How does a binder grip a surface made largely of loops, where charged side chains and exposed backbone lie among nonpolar patches? Polar groups that give up water need new partners, and nonpolar ones need a matching shape. A site on bacterial uroporphyrin-III C-methyltransferase poses this problem to a 115-residue nanobody.

Target sequence: MSKKISERVKLKRAYETPVTDDGIRVLVDRLWPRGVKKTEAAIDHWMKELAPSTELRKWFGHDPARWDEFRKRYAAEIHENRDELDRLRGLIADGTVTLVYSAHDETHNDAVVLREILLSDLPPN

Starting nanobody: QLQLVESGGGLVQAGGSMRLSCAASRNDDIVTMGWHRQAPGKQRELVAKINAKVKYYADSVKGRFTISRDNTKNTVYLQMNSLKVEDTAVYYCAANELLSRGLYWGQGTQVTVSS

A model of the two together, with the target as the first chain:
Amino acid sequence: MSKKISERVKLKRAYETPVTDDGIRVLVDRLWPRGVKKTEAAIDHWMKELAPSTELRKWFGHDPARWDEFRKRYAAEIHENRDELDRLRGLIADGTVTLVYSAHDETHNDAVVLREILLSDLPPN
Amino acid sequence: QLQLVESGGGLVQAGGSMRLSCAASRNDDIVTMGWHRQAPGKQRELVAKINAKVKYYADSVKGRFTISRDNTKNTVYLQMNSLKVEDTAVYYCAANELLSRGLYWGQGTQVTVSS
């Protein structure tokens, strides 16, 4: 509430230890992270529908050269899933939300794109 | 199917203590349990929640309230100490399943703190 939205929407790999400051922990991968026990992950919501489509994920293949096109196509997929996006916005309005992801590349992954959309959608609209 | 039953509410003097309990019927899919409250004329607000070993408290109750959970009984507890008149509200137990879109809610228990 008193913090800026950029400070209230965090990113964290699923393999890092959950802490209280993470707030509401939302897994945004389509598949559950390998080797992570559900009873220890402290995931509050698993929002599979906000993950990239299987086709888009396979096309991207974690290839940084495809990053700009991936961002564009994934943003379109997210906006077509308005109900789930609005649910996530509601959680952010109530406090800190950490988007949890499993990708090794911390700069070129779907959670980064989702965060960018969340930050831009709240101020301009 | 999932039922949440609160107990432990009532009347208490300011500065006193009270313990709320909430038993879930039977459900292996519950990840988060917690407490919300709604004071007259106000919106329902999150008070405390627990998921695995991670606990959260609203700023207004930090240091005074403690949440705990007994997974063998599917029961969550809220120990409320140093109660203030401002803590007067209906307290609702809430639970979240990992894939559900909404929370499951109990029927609520009244907590009244008199001066």

All structures and binding outcomes here are computed predictions, not measurements. Numbering runs sequentially along each chain, without an antibody scheme. Each design is made from, and compared with, the best so far, called the template.

Problem 1. In the binder's CDR3 loop, Asn96 hydrogen-bonds to the backbone of target Asp44. In which direction does N96L push predicted binding?

Solution. Sharply downward. The design has no reliable pose, so its contacts are unknown. Leucine is similar in size but cannot make the side-chain bond, which suggests that polarity matters here.

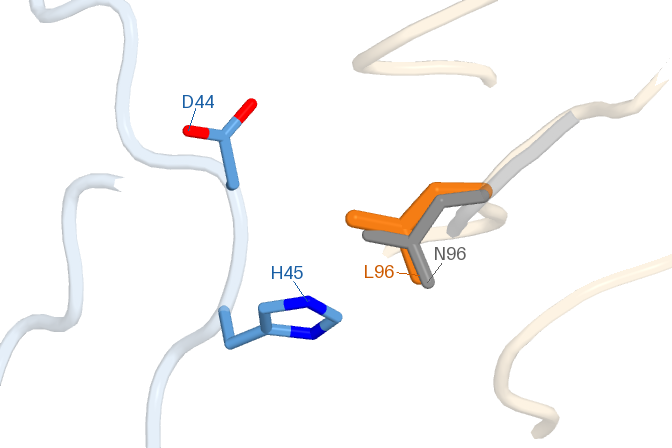
N96L overlaid on the template's pose, with the old side chain gray, the new one orange, and target Asp44 and His45 blue. The close-ups each come from a single predicted structure, whose polar contacts are dashed; the text follows the consensus of the predictions, so the two can differ.

Problem 2. Binder Ala52, in CDR2, rests against target Ala42. Gain, loss or no change from A52L?

Solution. No real change is predicted, and the template stays. Leucine also reaches target Thr39 and Glu40, and contacts form elsewhere, while binder Lys55 loses its bond to target Thr20. Touching more surface need not help.

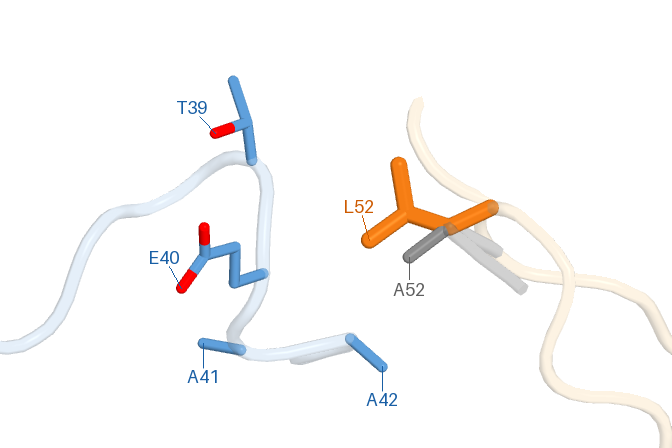
A52L beside target Thr39, Glu40, Ala41 and Ala42.

Problem 3. Binder Leu98, in CDR3, nestles among target Trp32, Lys38, Ile43 and Trp46, pairing backbones with the last. After L98K, does predicted binding go down?

Solution. Yes, it goes down. Lysine finds no lasting contact, the pose shifts, and some CDR2 packing disappears. A charged tip probably suits this largely nonpolar patch poorly, especially near target Lys38.

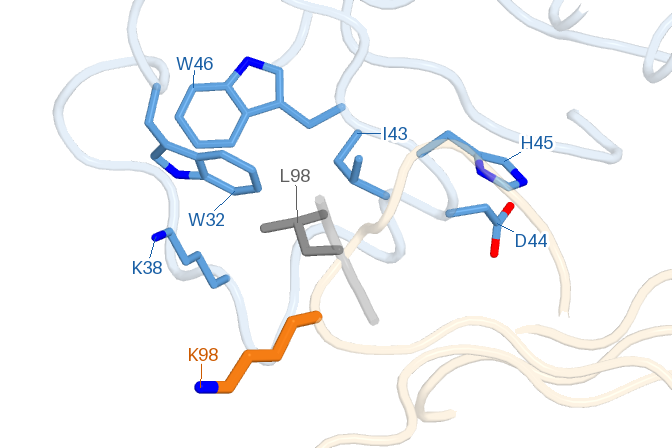
L98K among target Trp32, Lys38, Ile43 and Trp46.

Problem 4. Binder Asn51, in CDR2, touches target Ala42 and hydrogen-bonds to Asp44 and the Ile43 backbone. With N51S, does the binder hold on any differently?

Solution. Yes, it is predicted to lose much of its hold, and no dependable pose emerges. Serine may be too short to bridge both hydrogen-bond partners.

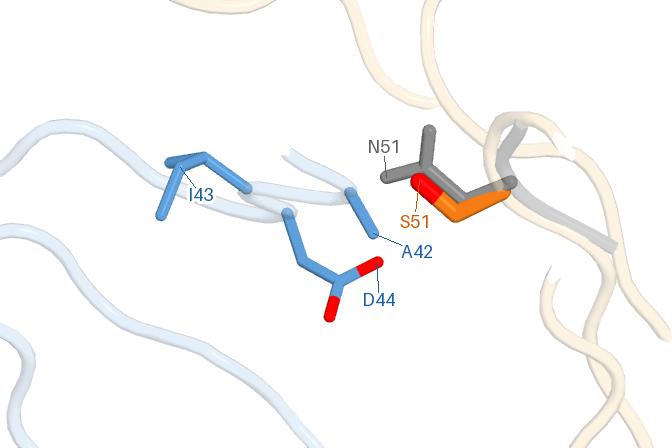
N51S beside target Ala42, Ile43 and Asp44.

Problem 5. Binder Ala52 touches target Ala42. Binder Arg101, in CDR3, forms a salt bridge with target Glu84 and meets Arg87 through packing and a backbone hydrogen bond. What is the impact of A52G+R101N on binding strength?

Solution. Predicted strength increases, and this design becomes the template. Gly52 has no stable contact, and Asn101 keeps only the backbone bond. Binder Thr32 gains packing against target Asp44 and binder His36 engages target Asp94, while binder Leu98 lets go of target Trp46. Smaller side chains may let the interface resettle, but this design cannot separate the two swaps.

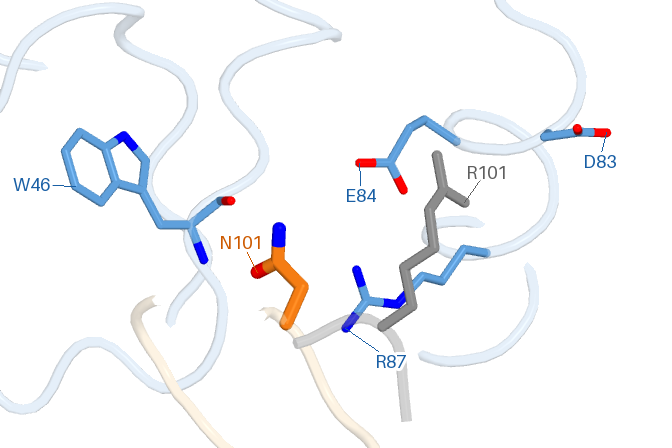
R101N near target Trp46, Asp83, Glu84 and Arg87.

Problem 6. The backbone of binder Lys55, in CDR2, bonds to target Thr20, and binder Leu99, in CDR3, lies against target Lys38 and Trp46. What is the binding verdict on K55N+L99I?

Solution. Indifferent: no real predicted change, so neither swap is kept. Isoleucine preserves the packing, while Asn55 only grazes target Thr20, suggesting that the lost bond is dispensable.

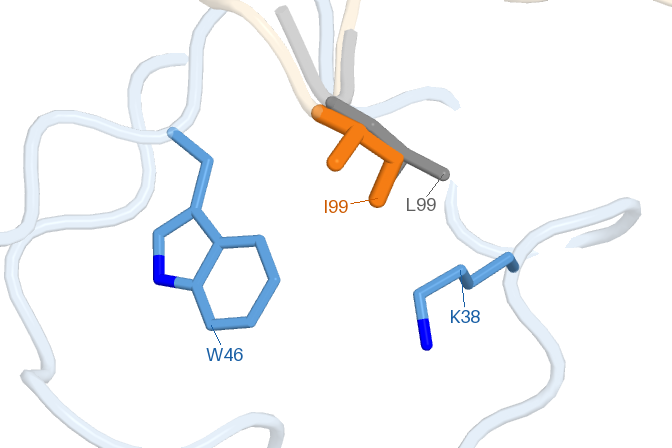
L99I beside target Lys38 and Trp46.

Problem 7. Binder Leu98 now contacts target Trp32, Lys38 and Ile43. In which direction does L98F push predicted binding?

Solution. Steeply downward. Phenylalanine keeps those partners and adds target Trp46, which binder Leu99 loses. The ring may displace its neighbor, but the contacts hardly explain so large a drop.

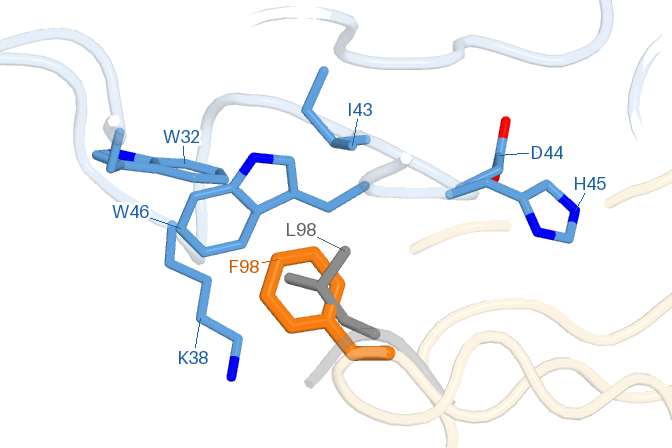
L98F among target Trp32, Lys38, Ile43 and Trp46.

Problem 8. Binder Thr32, in CDR1, touches and hydrogen-bonds to target Asp44. Binder Asn96 bonds to that residue's backbone and to target His45. Gain, loss or no change from T32A+N96D?

Solution. A large predicted loss, with no trustworthy pose. Alanine removes a hydroxyl partner of target Asp44, and aspartate brings a like charge near it. Either or both could be responsible.

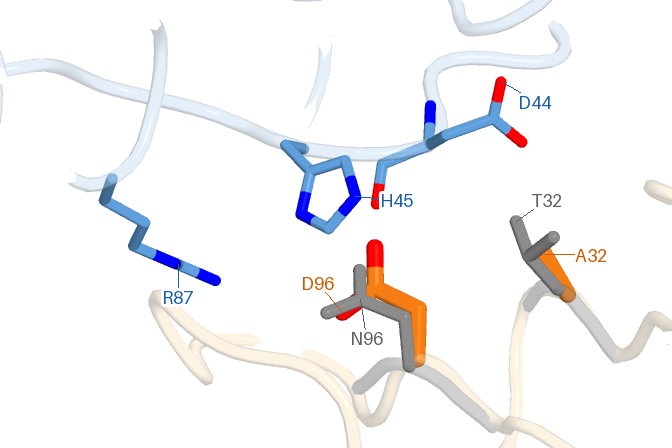
T32A+N96D overlaid on the template's pose near target Asp44, His45 and Arg87.

Problem 9. Binder Tyr57, in CDR2, brushes target Thr20, and binder Leu98 meets target Trp32, Lys38 and Ile43. After Y57F+L98W, does predicted binding go down?

Solution. No, it stays about level, and the template stands. Phe57 remains marginal. Trp98 keeps leucine's packing and adds hydrogen bonds to the target backbone at Ile43 and Trp46, while binder Asn96 loses its bond to target His45. The new bonds may offset a cost of bulk, a compensation that phenylalanine at 98 lacks.

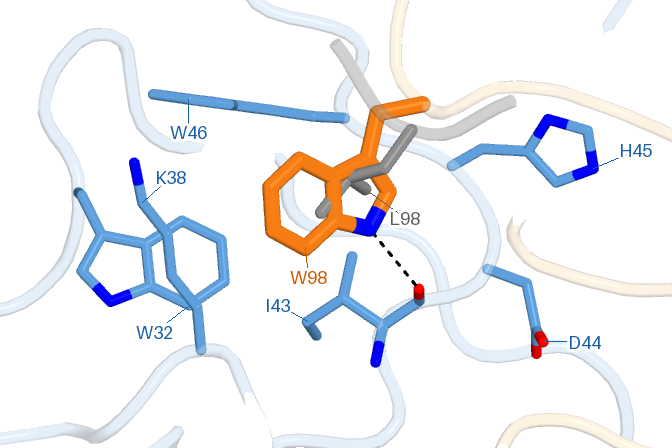
L98W among target Trp32, Lys38, Ile43 and Trp46.

Problem 10. Binder Leu98 still sits against target Trp32, Lys38 and Ile43. With L98I, does the binder hold on any differently?

Solution. Yes, its modelled hold is far weaker. Isoleucine keeps target Ile43 but trades Trp32 and Lys38 for His45 and Trp46, and binder contacts with target Asp94 vanish. The two isomers are similarly nonpolar, so branching closer to the backbone is the likely difficulty.

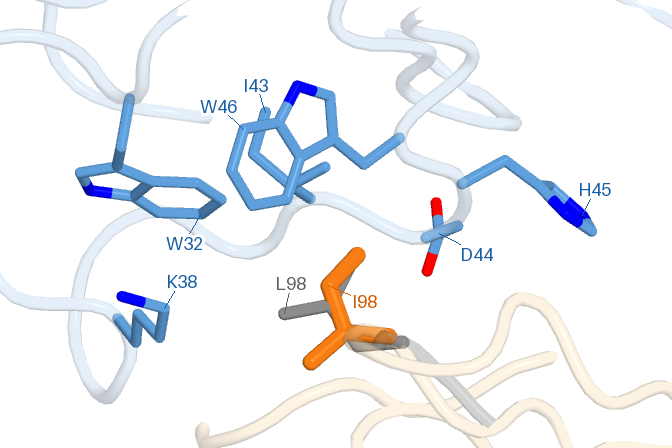
L98I with target Trp32, Lys38 and Ile43 through Trp46.

Problem 11. Binder Tyr56, in CDR2, leans on target Gly23. What is the impact of Y56F on binding strength?

Solution. Predicted strength increases greatly, making this design the template. The pose shifts, and the ring settles against target Pro18, Val19, Thr20 and Ala42. Binder Lys53 pairs backbones with target Thr39, and binder Val31 and Val54 gain packing, though binder His36 leaves target Asp94. Shedding the hydroxyl plausibly lets the ring enter a mostly nonpolar patch without burying a polar group.

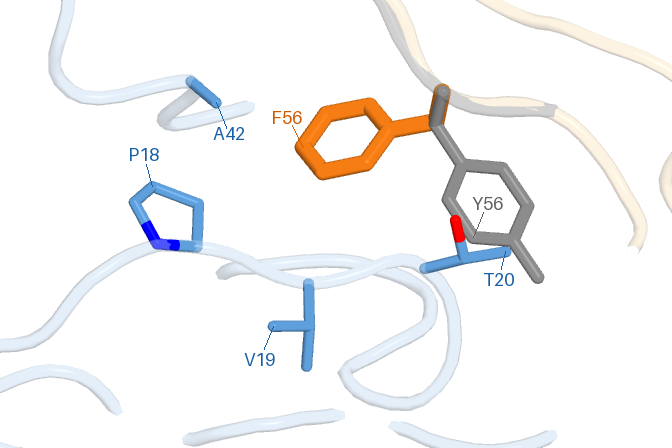
Y56F among target Pro18, Val19, Thr20 and Ala42, with the old binder overlaid on the new pose.

Problem 12. Binder Phe56 occupies that patch, and the backbone of binder Glu97, in CDR3, bonds to target His45. What is the binding verdict on F56W+E97R?

Solution. Unfavorable: much weaker predicted binding. Trp56 retains only target Thr20, and Arg97 scarcely reaches target Asp44. Binder Asn51 and Asn96 gain hydrogen bonds, but binder Lys53 and Tyr57 lose theirs. Tryptophan may be too large, although the charge reversal could also contribute.

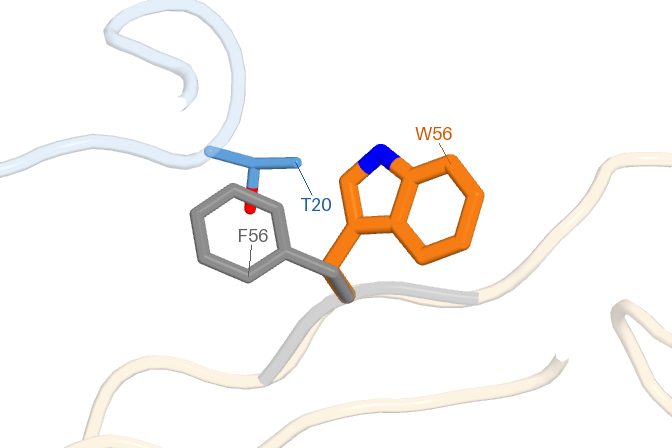
F56W beside target Thr20, with the old binder overlaid on the new pose.

Problem 13. Binder Asn96 now lies against target Asp44 and His45, hydrogen-bonding to the latter. In which direction does N96E push predicted binding?

Solution. Far downward, leaving no credible pose. Glutamate adds length and negative charge beside target Asp44. Together with the leucine and aspartate designs, this suggests a need for a compact, neutral, polar side chain.

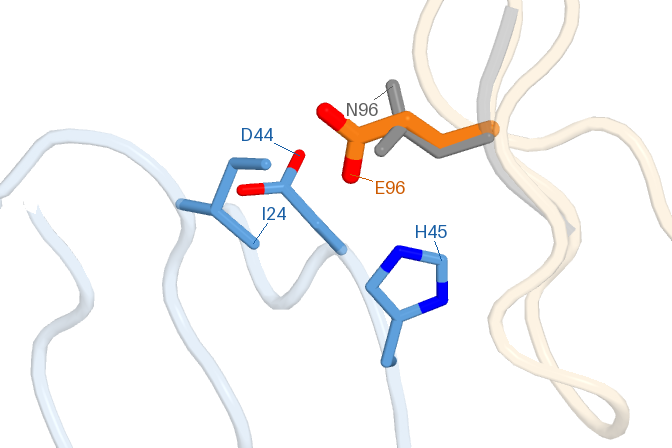
N96E overlaid on the template's pose near target Ile24, Asp44 and His45.

Problem 14. Binder Asn101 now touches target Met47 and Arg87 and hydrogen-bonds to Glu84. Gain, loss or no change from N101R?

Solution. A large predicted loss. The restored arginine merely skims target Arg87 and does not recover its salt bridge. This isolates asparagine's value in the present template, perhaps because a long cation fits poorly beside target Arg87.

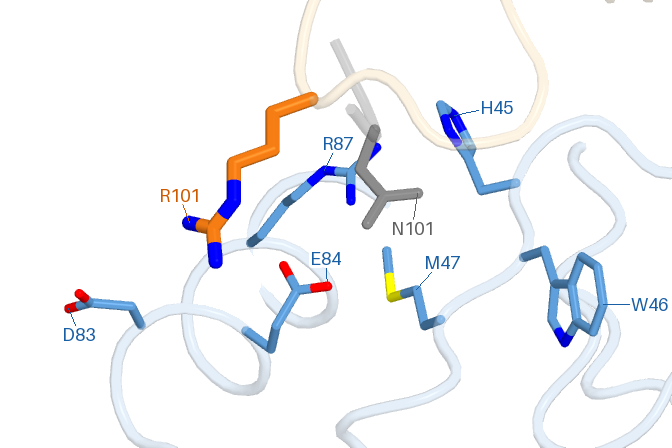
N101R near target Met47, Glu84 and Arg87.

Problem 15. Binder Lys53, in CDR2, touches target Thr39 and pairs backbones with it. After K53T, does predicted binding go down?

Solution. No, it stays level, and the swap is not kept. Threonine preserves the pairing and adds a side-chain bond to the same target backbone. The main chain probably does the work here.

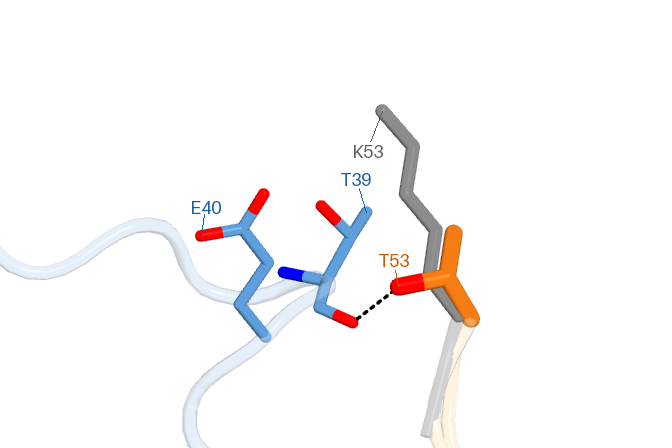
K53T beside target Thr39 and Glu40.

Problem 16. Binder Val31, in CDR1, rests on target Asp44. With V31F, does the binder hold on any differently?

Solution. Yes, its predicted hold weakens. The ring contacts target Lys38 instead, while binder Thr32 picks up packing on target Asp44. Phenylalanine may be too bulky for valine's place.

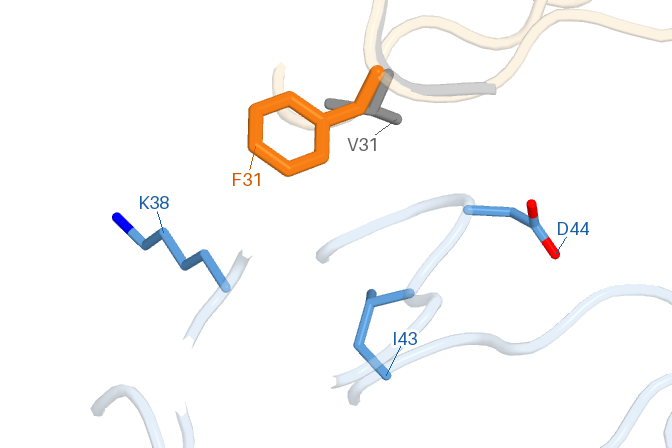
V31F near target Lys38, Ile43 and Asp44.

Problem 17. Binder Asn101 engages target Met47, Glu84 and Arg87, while its CDR3 neighbor Gly102 grazes target His45. What is the impact of N101Q+G102Q on binding strength?

Solution. Predicted strength decreases greatly. Gln101 bonds to target His45 instead of Glu84 and still touches Arg87, while Gln102 finds no stable partner. The pose shifts, breaking the salt bridge from binder Lys49 to target Asp44. Added length at 101 or lost flexibility at 102 could be the cause.

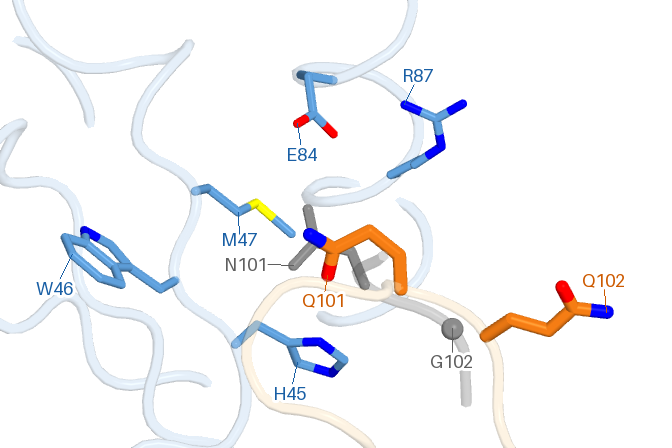
N101Q+G102Q near target His45, Met47, Glu84 and Arg87.

Problem 18. Binder Phe56 contacts target Pro18, Val19, Thr20 and Ala42. Binder Leu98 now lies against target Ile43, His45 and Trp46, pairing backbones with Trp46. What is the binding verdict on F56V+L98Q?

Solution. Unfavorable: weaker predicted binding. Val56 reaches only target Thr20. Gln98 keeps the pairing and the target His45 contact, but exchanges its other packing for a bond to the target's Ile43 backbone. Reduced nonpolar contact at either position is a plausible cause.

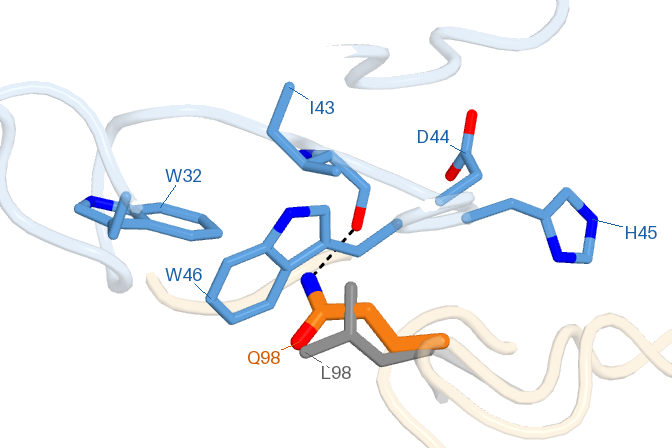
L98Q near target Ile43, His45 and Trp46.

The best design overall comes from Problem 11. It carries A52G+Y56F+R101N and is predicted to bind far better than the start, with a confidently modelled interface.

Final sequence: QLQLVESGGGLVQAGGSMRLSCAASRNDDIVTMGWHRQAPGKQRELVAKINGKVKFYADSVKGRFTISRDNTKNTVYLQMNSLKVEDTAVYYCAANELLSNGLYWGQGTQVTVSS

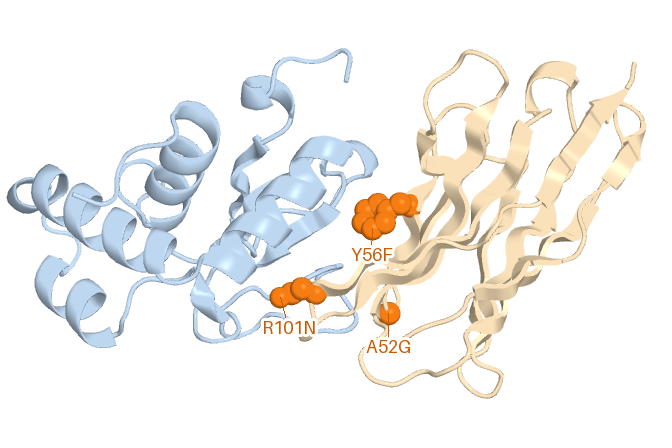
The final complex, with the target pale blue, the binder pale orange, and side chains that differ from the start as orange spheres.

The predictions favor a binder that meets the target's Ala42 to Trp46 loop with a polar core. Binder Thr32 and Lys49 offer target Asp44 a hydroxyl and a positive charge, while binder Asn51 and Asn96 offer neutral amides to the target's Ile43 backbone and His45. Nonpolar packing flanks this core, with binder Phe56 on the patch around target Pro18 and binder Leu98 against target Ile43 and Trp46. Compact side chains are preferred at binder positions 31 and 101, valine and asparagine respectively.

Binder positions 52, 53, 55, 57 and 99 appear more tolerant, as far as they are tested. The predictions argue against leucine or an acid at 96, serine at 51, arginine at 101, phenylalanine at 31 and a ring hydroxyl at 56. At 98 they disfavor lysine, phenylalanine and isoleucine, yet tolerate tryptophan alongside Y57F, so exact fit seems to matter more than size or hydrophobicity alone.